Student: The target is an ArsR-family transcriptional regulator from Microbacteriaceae, possibly just one domain of it, with this sequence: MHPFEVLAEPVRRRLVEILASGEHTTGELEGVITTEFGVGRTAVQHHLRSLRDAGWIDSRDDWPNRCHHLRHGVIEHIEGYVFDLRRLWDQRVGWNGEEQSPFEPQHTRKGKRGHRRDPDDIWLHALD

The starting design is a 64-residue minibinder: MSREEAYRELLEAIAMSHEYYKSRGELRQFVEFTKYLVKRRLGVEVSEREALEIAKEAIRLARQ

This is the structural model for those sequences.
Amino acid sequence: MHPFEVLAEPVRRRLVEILASGEHTTGELEGVITTEFGVGRTAVQHHLRSLRDAGWIDSRDDWPNRCHHLRHGVIEHIEGYVFDLRRLWDQRVGWNGEEQSPFEPQHTRKGKRGHRRDPDDIWLHALD
Amino acid sequence: MSREEAYRELLEAIAMSHEYYKSRGELRQFVEFTKYLVKRRLGVEVSEREALEIAKEAIRLARQ
Repeated sequence: MHPFEVLAEPVRRRLVEILASGEHTTGELEGVITTEFGVGRTAVQHHLRSLRDAGWIDSRDDWPNRCHHLRHGVIEHIEGYVFDLRRLWDQRVGWNGEEQSPFEPQHTRKGKRGHRRDPDDIWLHALD
Repeated sequence: MSREEAYRELLEAIAMSHEYYKSRGELRQFVEFTKYLVKRRLGVEVSEREALEIAKEAIRLARQ
């Protein structure tokens, strides 16, 4: 899932902010979120599940509590999109029609060509 | 934290970003981002070949 899809939902965004400060219990997160957003505890637990399914948090039992923390790499994952945009912005030339465009439709290229790669990129097979 | 812990955290970040870039077919951008992360976290400029080897280590460890 794109990191900005994860962060587009205001409750999830706020949960990520809180968890950036460290590990917190479900009760602590519910207390803040239900107060700030006026949502129920079930909605908070649904958003925590969404973050876990996205691989952004891990949870552990510490009876009678359940604790949550951001996984290492989440901040860098978010940063990666900004890094990609910055590279495009720094090299912006617009459409010129004469060379390969970085803006070709991905699903058309990927789906129609299967697993073909640009010959210059064959060495990247080590990362498959 | 120790240098060794910082390196392990860097590898975790690289492995997470790999899943994203791979799903989009953007592995060249992944290698460039890996170079950026190594520079930012460790202060070391690496070649594409060096970044590839670091990324392979990160991916291998994440699959254990």

Where does it sit?

Tutor: Its first two helices lie against the target's loop around His72 and the helix that follows, which presents Glu76, His77, Glu79, Phe83, Asp84 and Arg87. The binder's second and third helices also meet the target's Trp123 and Leu127. All structures and effects on binding here are computed predictions, not measurements.

Student: Each trial edits the baseline, the best design so far. The first is Tyr36Phe, in the binder's second helix, where the tyrosine hydrogen-bonds to the target's Glu79 and rests against Glu79 and Phe83. What happens?

Tutor: Predicted affinity is lower, and the binder has no reliable placement. Phenylalanine keeps the ring but lacks the hydroxyl, so the missing bond to Glu79 is a plausible cause.

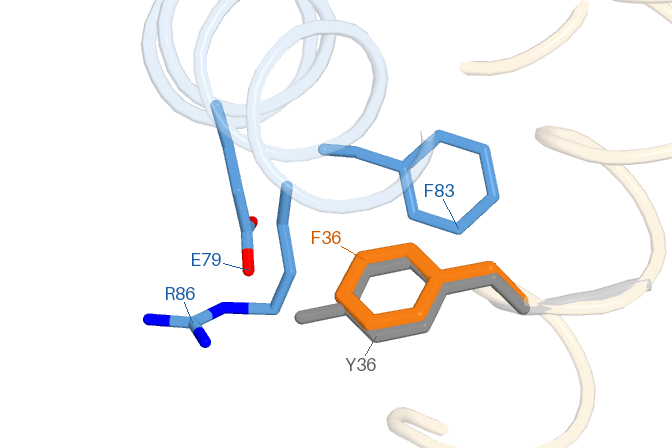
Tyr36Phe near the target's Glu79, Phe83 and Arg86, with the old side chain gray, the new one orange and target residues blue. Here and below, any dashes link polar atoms that lie close in one sampled model; a bond that most other predictions lack is treated as absent in the text.

Student: What about Glu9Leu/Glu26Pro/Lys56Ser? The binder's Glu9 lies against the target's His72, Glu26 in the loop hydrogen-bonds to Gln106 but sits near the like-charged Asp84, and Lys56 grazes Ala126 and Leu127.

Tutor: The modelled interaction gets much weaker, with no dependable pose. Proline could strain the loop, or leucine could suit His72 poorly, but their effects can't be separated.

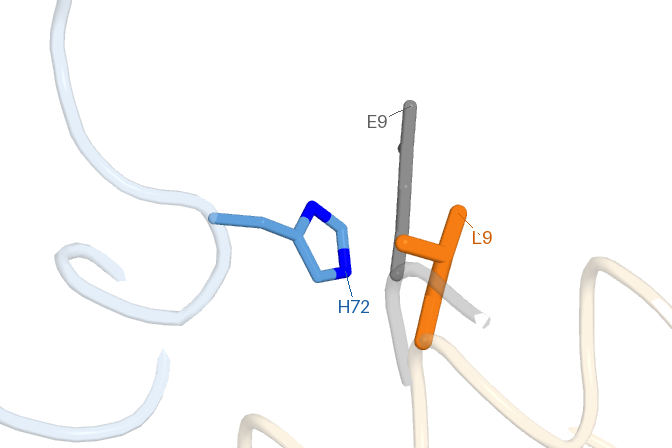
Glu9Leu beside the target's His72.

Student: How does Tyr36Ile do, replacing the ring that touches the target's Glu79 and Phe83?

Tutor: It is predicted to bind far worse, and its position is uncertain. Isoleucine loses both the hydroxyl and the flat face against Phe83, and its branching near the backbone may fit the helix less well.

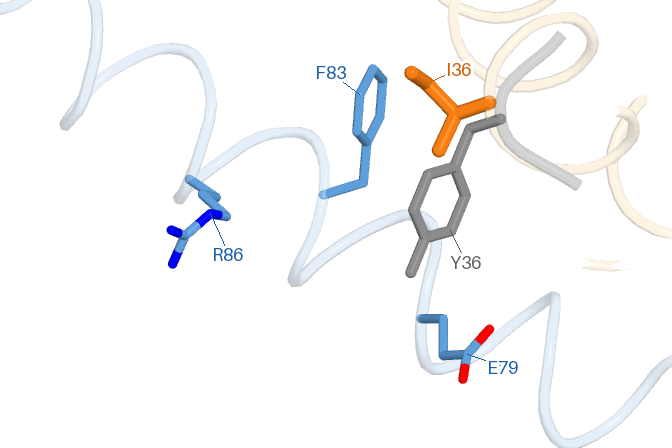
Tyr36Ile with the target's Glu79, Phe83 and Arg86.

Student: Next is Val31Met/Phe33Arg/Tyr36Glu, all in the second helix. Val31 touches the target's Trp123, Phe33 covers Glu76, Glu79, Gly80 and Phe83, and Tyr36 bonds to Glu79.

Tutor: Together they are predicted to weaken binding, and no clear pose emerges. Charged side chains replace two aromatic rings, which probably costs packing around Phe83, though no single edit can be blamed.

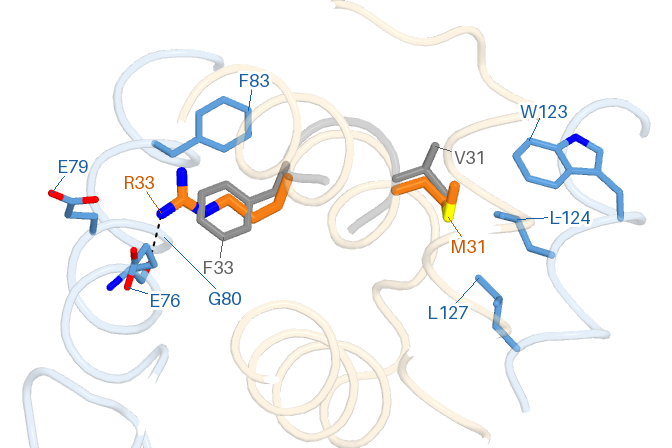
Phe33Arg and Val31Met near the target's Glu76, Glu79, Phe83 and Trp123.

Student: And Tyr36Glu alone, again giving up the tyrosine's hold on Glu79 and Phe83?

Tutor: That is predicted to destabilize the complex, also without a trustworthy pose. Glutamate would bring negative charge toward the target's Glu79. Every replacement so far removes the tyrosine's hydrogen bond, which may matter in the starting design.

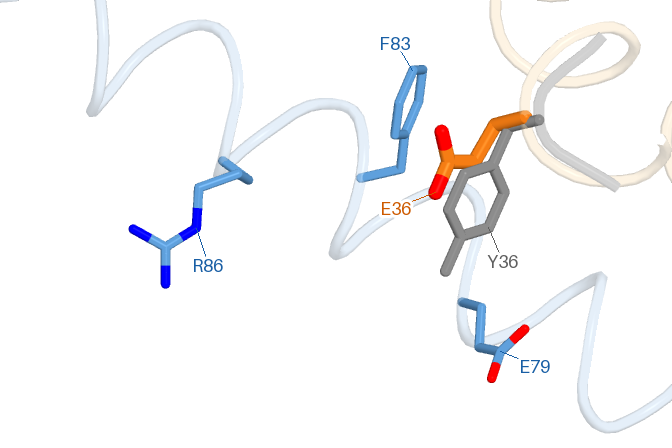
Tyr36Glu alongside the target's Glu79, Phe83 and Arg86.

Student: In the third helix, Glu48 leans on the target's Trp123. What does Glu48Phe do?

Tutor: Predicted affinity is about the same, so the starting design remains the baseline. The new ring meets the target's Asp120 and Leu124, and the binder's Arg49 takes over at Trp123. Other contacts form, but the binder's Glu12 leaves His72 and Tyr21 loses its bond to Gly80, so gains and losses may cancel.

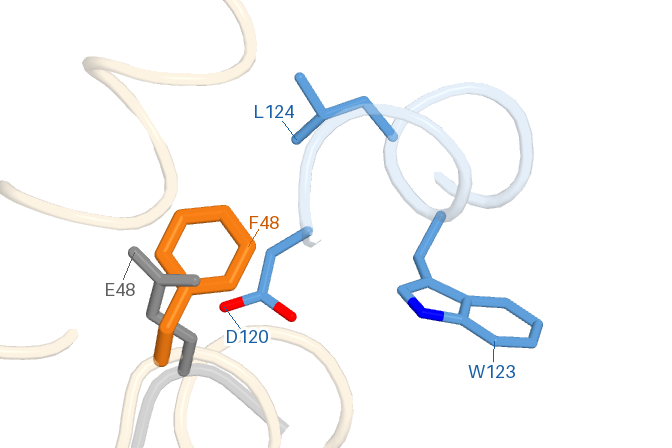
Glu48Phe among the target's Asp120, Trp123 and Leu124.

Student: Then comes Met16Tyr/Ser17Val/Tyr36Phe. In the first helix, Met16 touches the target's Arg71, Gly73, Val74 and His77, while Ser17 has no steady partner. Tyr36 still bonds to Glu79.

Tutor: This combination is predicted to bind better, and all three edits enter the baseline. Tyr16 keeps methionine's contacts and adds a hydrogen bond to the backbone of the target's Gly55. Val17 packs against Glu76 and His77, while Phe36 keeps Phe83 but lets go of Glu79. Since Tyr36Phe alone lowers predicted affinity, the gain probably comes from fuller packing along the first helix, though neither edit there is tested separately.

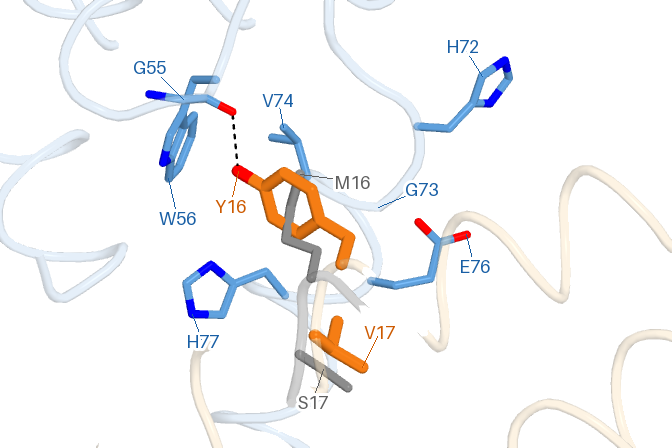
Met16Tyr and Ser17Val with the target's Gly55, Gly73, Val74, Glu76 and His77.

Student: What follows from Phe30Tyr/Glu32Asp/Leu52Tyr? Phe30 touches the target's Leu127, Glu32 lies against Phe83 and Arg87, and Leu52 meets Trp123 and Leu127.

Tutor: The modelled interaction gets weaker. Both tyrosines keep the old contacts, and Tyr52 also reaches Ala126. The shorter Asp32 forms a salt bridge with Arg87 but loses Phe83. That loss, or hydroxyls in a greasy patch, might outweigh the new bridge; the contacts don't settle it.

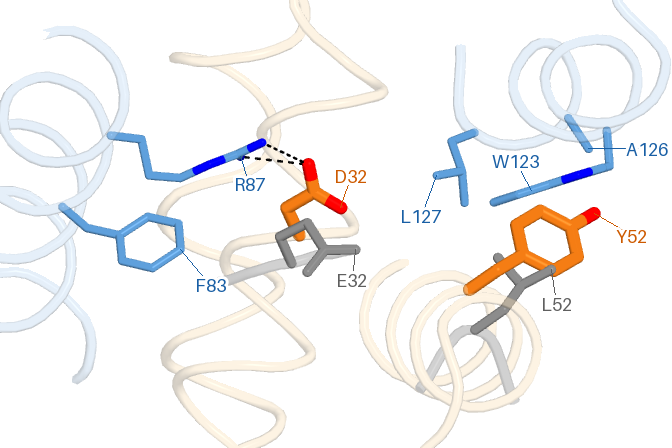
Leu52Tyr and Glu32Asp near the target's Phe83, Arg87, Trp123 and Leu127.

Student: The binder's Ala13 sits against the target's Glu76. How does Ala13Asp fare?

Tutor: Predicted affinity is much lower, and the binder has no settled position. A larger, negatively charged group where a methyl meets glutamate would likely bring both crowding and repulsion.

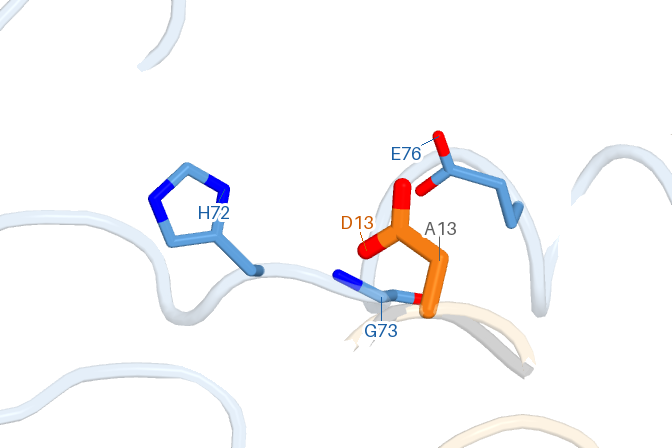
Ala13Asp laid onto the earlier design's pose, near the target's His72, Gly73 and Glu76.

Student: And Arg40Glu, in the second helix, where arginine forms a salt bridge with the target's Glu79?

Tutor: It is predicted to destabilize the complex greatly, leaving no credible pose. Reversing the charge removes the bridge and presumably sets one acid against another.

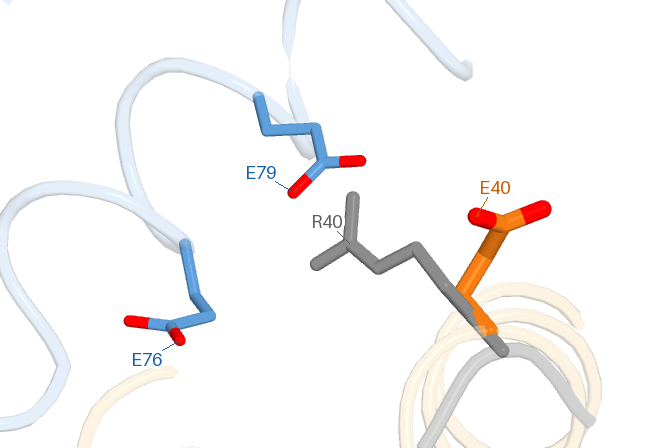
Arg40Glu superimposed on the earlier design's pose, with the target's Glu76 and Glu79.

Student: Ala13Ser/Phe30Leu/Arg40Tyr changes the residues touching the target's Glu76, Leu127 and Glu79, respectively. What is the result?

Tutor: This variant is predicted to bind far worse and can't be placed reliably. Like glutamate, tyrosine at 40 cannot make the salt bridge, which fits a need for positive charge there. The more polar Ser13 or smaller Leu30 could also contribute.

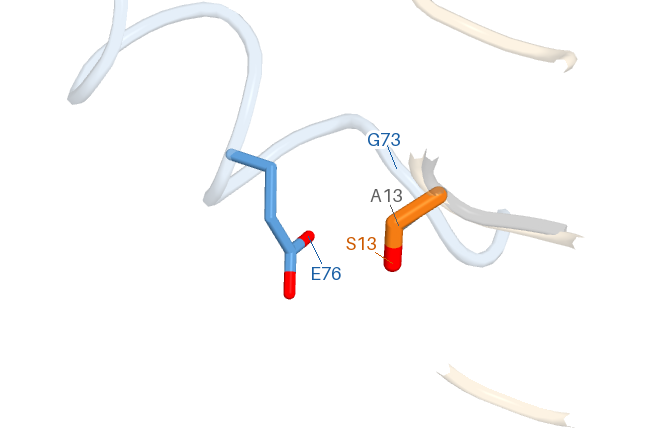
Ala13Ser overlaid on the earlier design's pose, beside the target's Gly73 and Glu76.

Student: What about His18Tyr, in the first helix, where histidine rests on the target's Leu127?

Tutor: Predicted binding is essentially unchanged, and the baseline keeps histidine. Tyrosine rests on Leu127 too, so one ring seems able to stand in for the other.

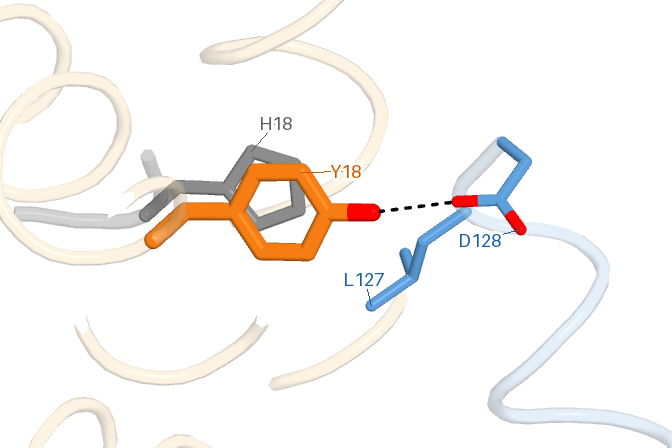
His18Tyr next to the target's Leu127 and Asp128.

Student: Now consider Tyr16Glu/Val17Thr/Tyr20Arg. Tyr16 bonds to the target's Gly55 and covers the loop around Gly73, Val17 touches Glu76 and His77, and Tyr20 lies on His77.

Tutor: The modelled interaction gets far weaker, and the pose becomes uncertain. All three residues around His77 turn more polar, probably undoing the packing there, though their individual shares are unknown.

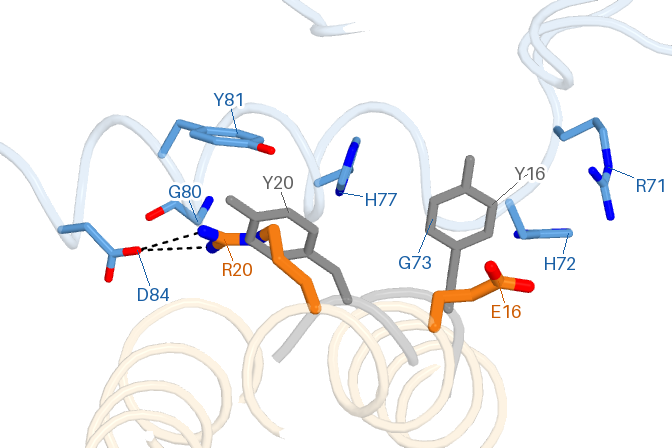
Tyr16Glu and Tyr20Arg near the target's Arg71, Gly73, His77 and Tyr81.

Student: How about Arg28Tyr/Ala55Ile/Ile59Met? Arg28, in the second helix, touches the target's Pro119 and Asp120, while Ala55 and Ile59, in the third, touch Leu127.

Tutor: Predicted affinity is lower. The binder shifts: Tyr28 hydrogen-bonds to the target's Arg87, and neither Ile55 nor Met59 keeps a steady contact. The binder's Phe30 also leaves Leu127, and Leu52 leaves Trp123. Altered side-chain shapes may disturb this hydrophobic cluster, but no edit is isolated.

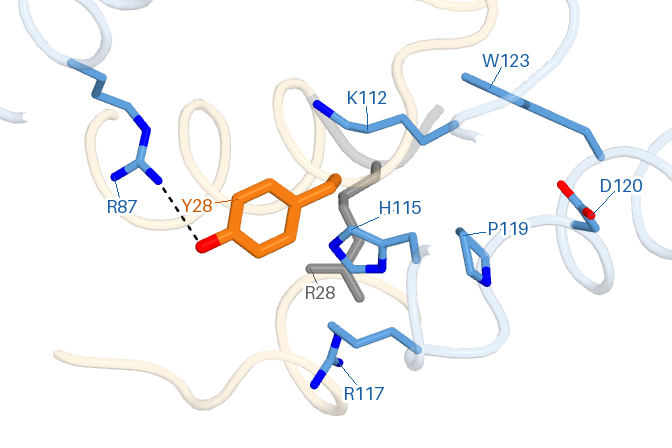
Arg28Tyr with the target's Arg87, Pro119, Asp120 and Trp123.

Student: Gln29, in the second helix, lies against the target's Asp84. What does Gln29Leu do?

Tutor: It is predicted to weaken binding. Leucine only brushes Asp84 and Arg87, and the binder's Glu32 loses its packing against Arg87. A polar amide probably suits these charged neighbors better than a hydrocarbon does.

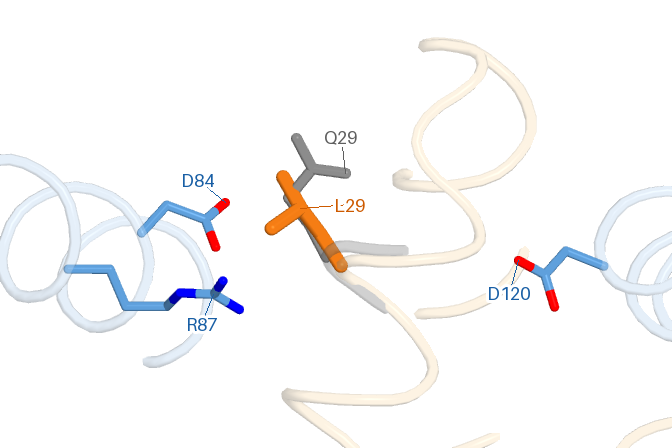
Gln29Leu near the target's Asp84, Arg87 and Asp120.

Student: And Glu9Ala, shortening the first-helix side chain that touches the target's His72?

Tutor: The design is predicted to bind worse. Alanine still touches His72, so the contacts don't explain the drop. Glutamate's reach or charge may help there.

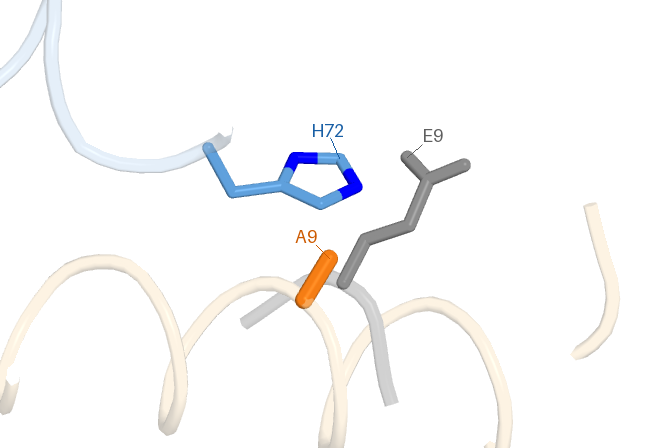
Glu9Ala beside the target's His72.

Student: What happens with Tyr21Arg? This first-helix tyrosine hydrogen-bonds to the target's Gly80 backbone and to Asp84, and also packs against Asp84.

Tutor: Predicted affinity is much higher, and Arg21 joins the baseline. Arginine retains the bond to Gly80 and forms a salt bridge with Asp84. Pairing that acid with a positive charge is the likely benefit, and it may also ease repulsion from the binder's nearby Glu26.

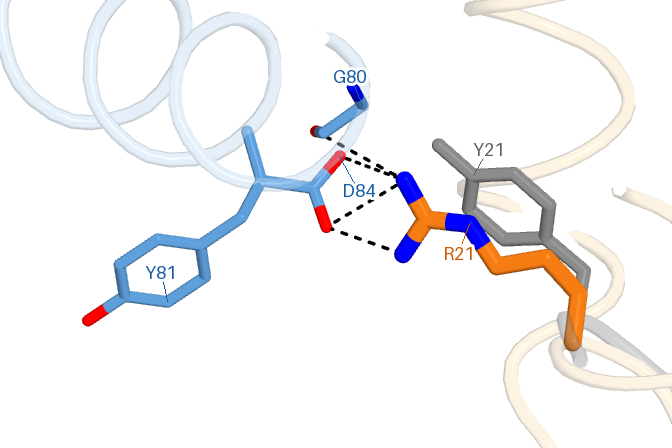
Tyr21Arg with the target's Gly80, Tyr81 and Asp84.

Student: What about Tyr16Ser, where the ring spans the target's Arg71, Gly73, Val74 and His77 and its hydroxyl reaches Gly55?

Tutor: It is predicted to weaken binding sharply, with no convincing pose. Serine has a hydroxyl too, but is probably too short to reach Gly55 or cover the loop. Methionine covers that loop in the starting design, which also points to a need for a large, mostly nonpolar side chain.

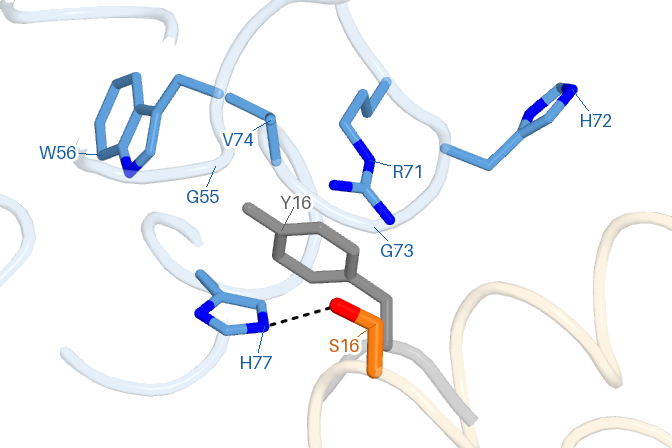
Tyr16Ser near the target's Gly55, Arg71, Gly73, Val74 and His77.

Student: Which design comes out best overall?

Tutor: The one carrying Met16Tyr/Ser17Val/Tyr21Arg/Tyr36Phe. It is predicted to bind far better than the start, with a confidently modelled interface. Its sequence is: MSREEAYRELLEAIAYVHEYRKSRGELRQFVEFTKFLVKRRLGVEVSEREALEIAKEAIRLARQ

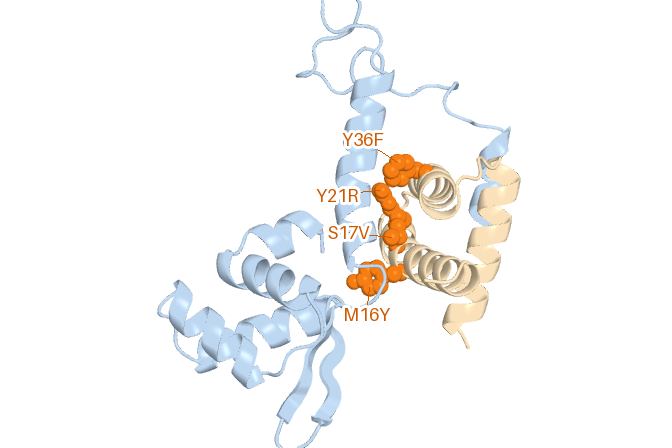
The whole final complex, with the target pale blue, the binder pale orange and side chains that differ from the start as orange spheres.

Student: So what does this target want from a binder?

Tutor: The predictions favor positive charges facing the target's acidic helix: Arg21 at Asp84 and Arg40 at Glu79, with the unedited Arg41 pairing with Glu76. They also favor close packing from the first helix, with a large Tyr16 reaching Gly55, Val17 and Tyr20 against His77, and a small Ala13 at Glu76. Glu9 and Gln29 do better than the nonpolar replacements tried.

The best design also sets the aromatic Phe33 and Phe36 against the target's Phe83, and the hydrophobic Phe30, Leu52 and Ile59 around Leu127, although support for these comes mostly from combined edits. Positions 18 and 48 tolerate the rings tried without a predicted gain.

The predictions argue against acids at binder positions 13, 36 and 40, shrinking residue 16, and losing the ring at 36. Even dropping that ring's hydroxyl is favored only in company with Tyr16 and Val17.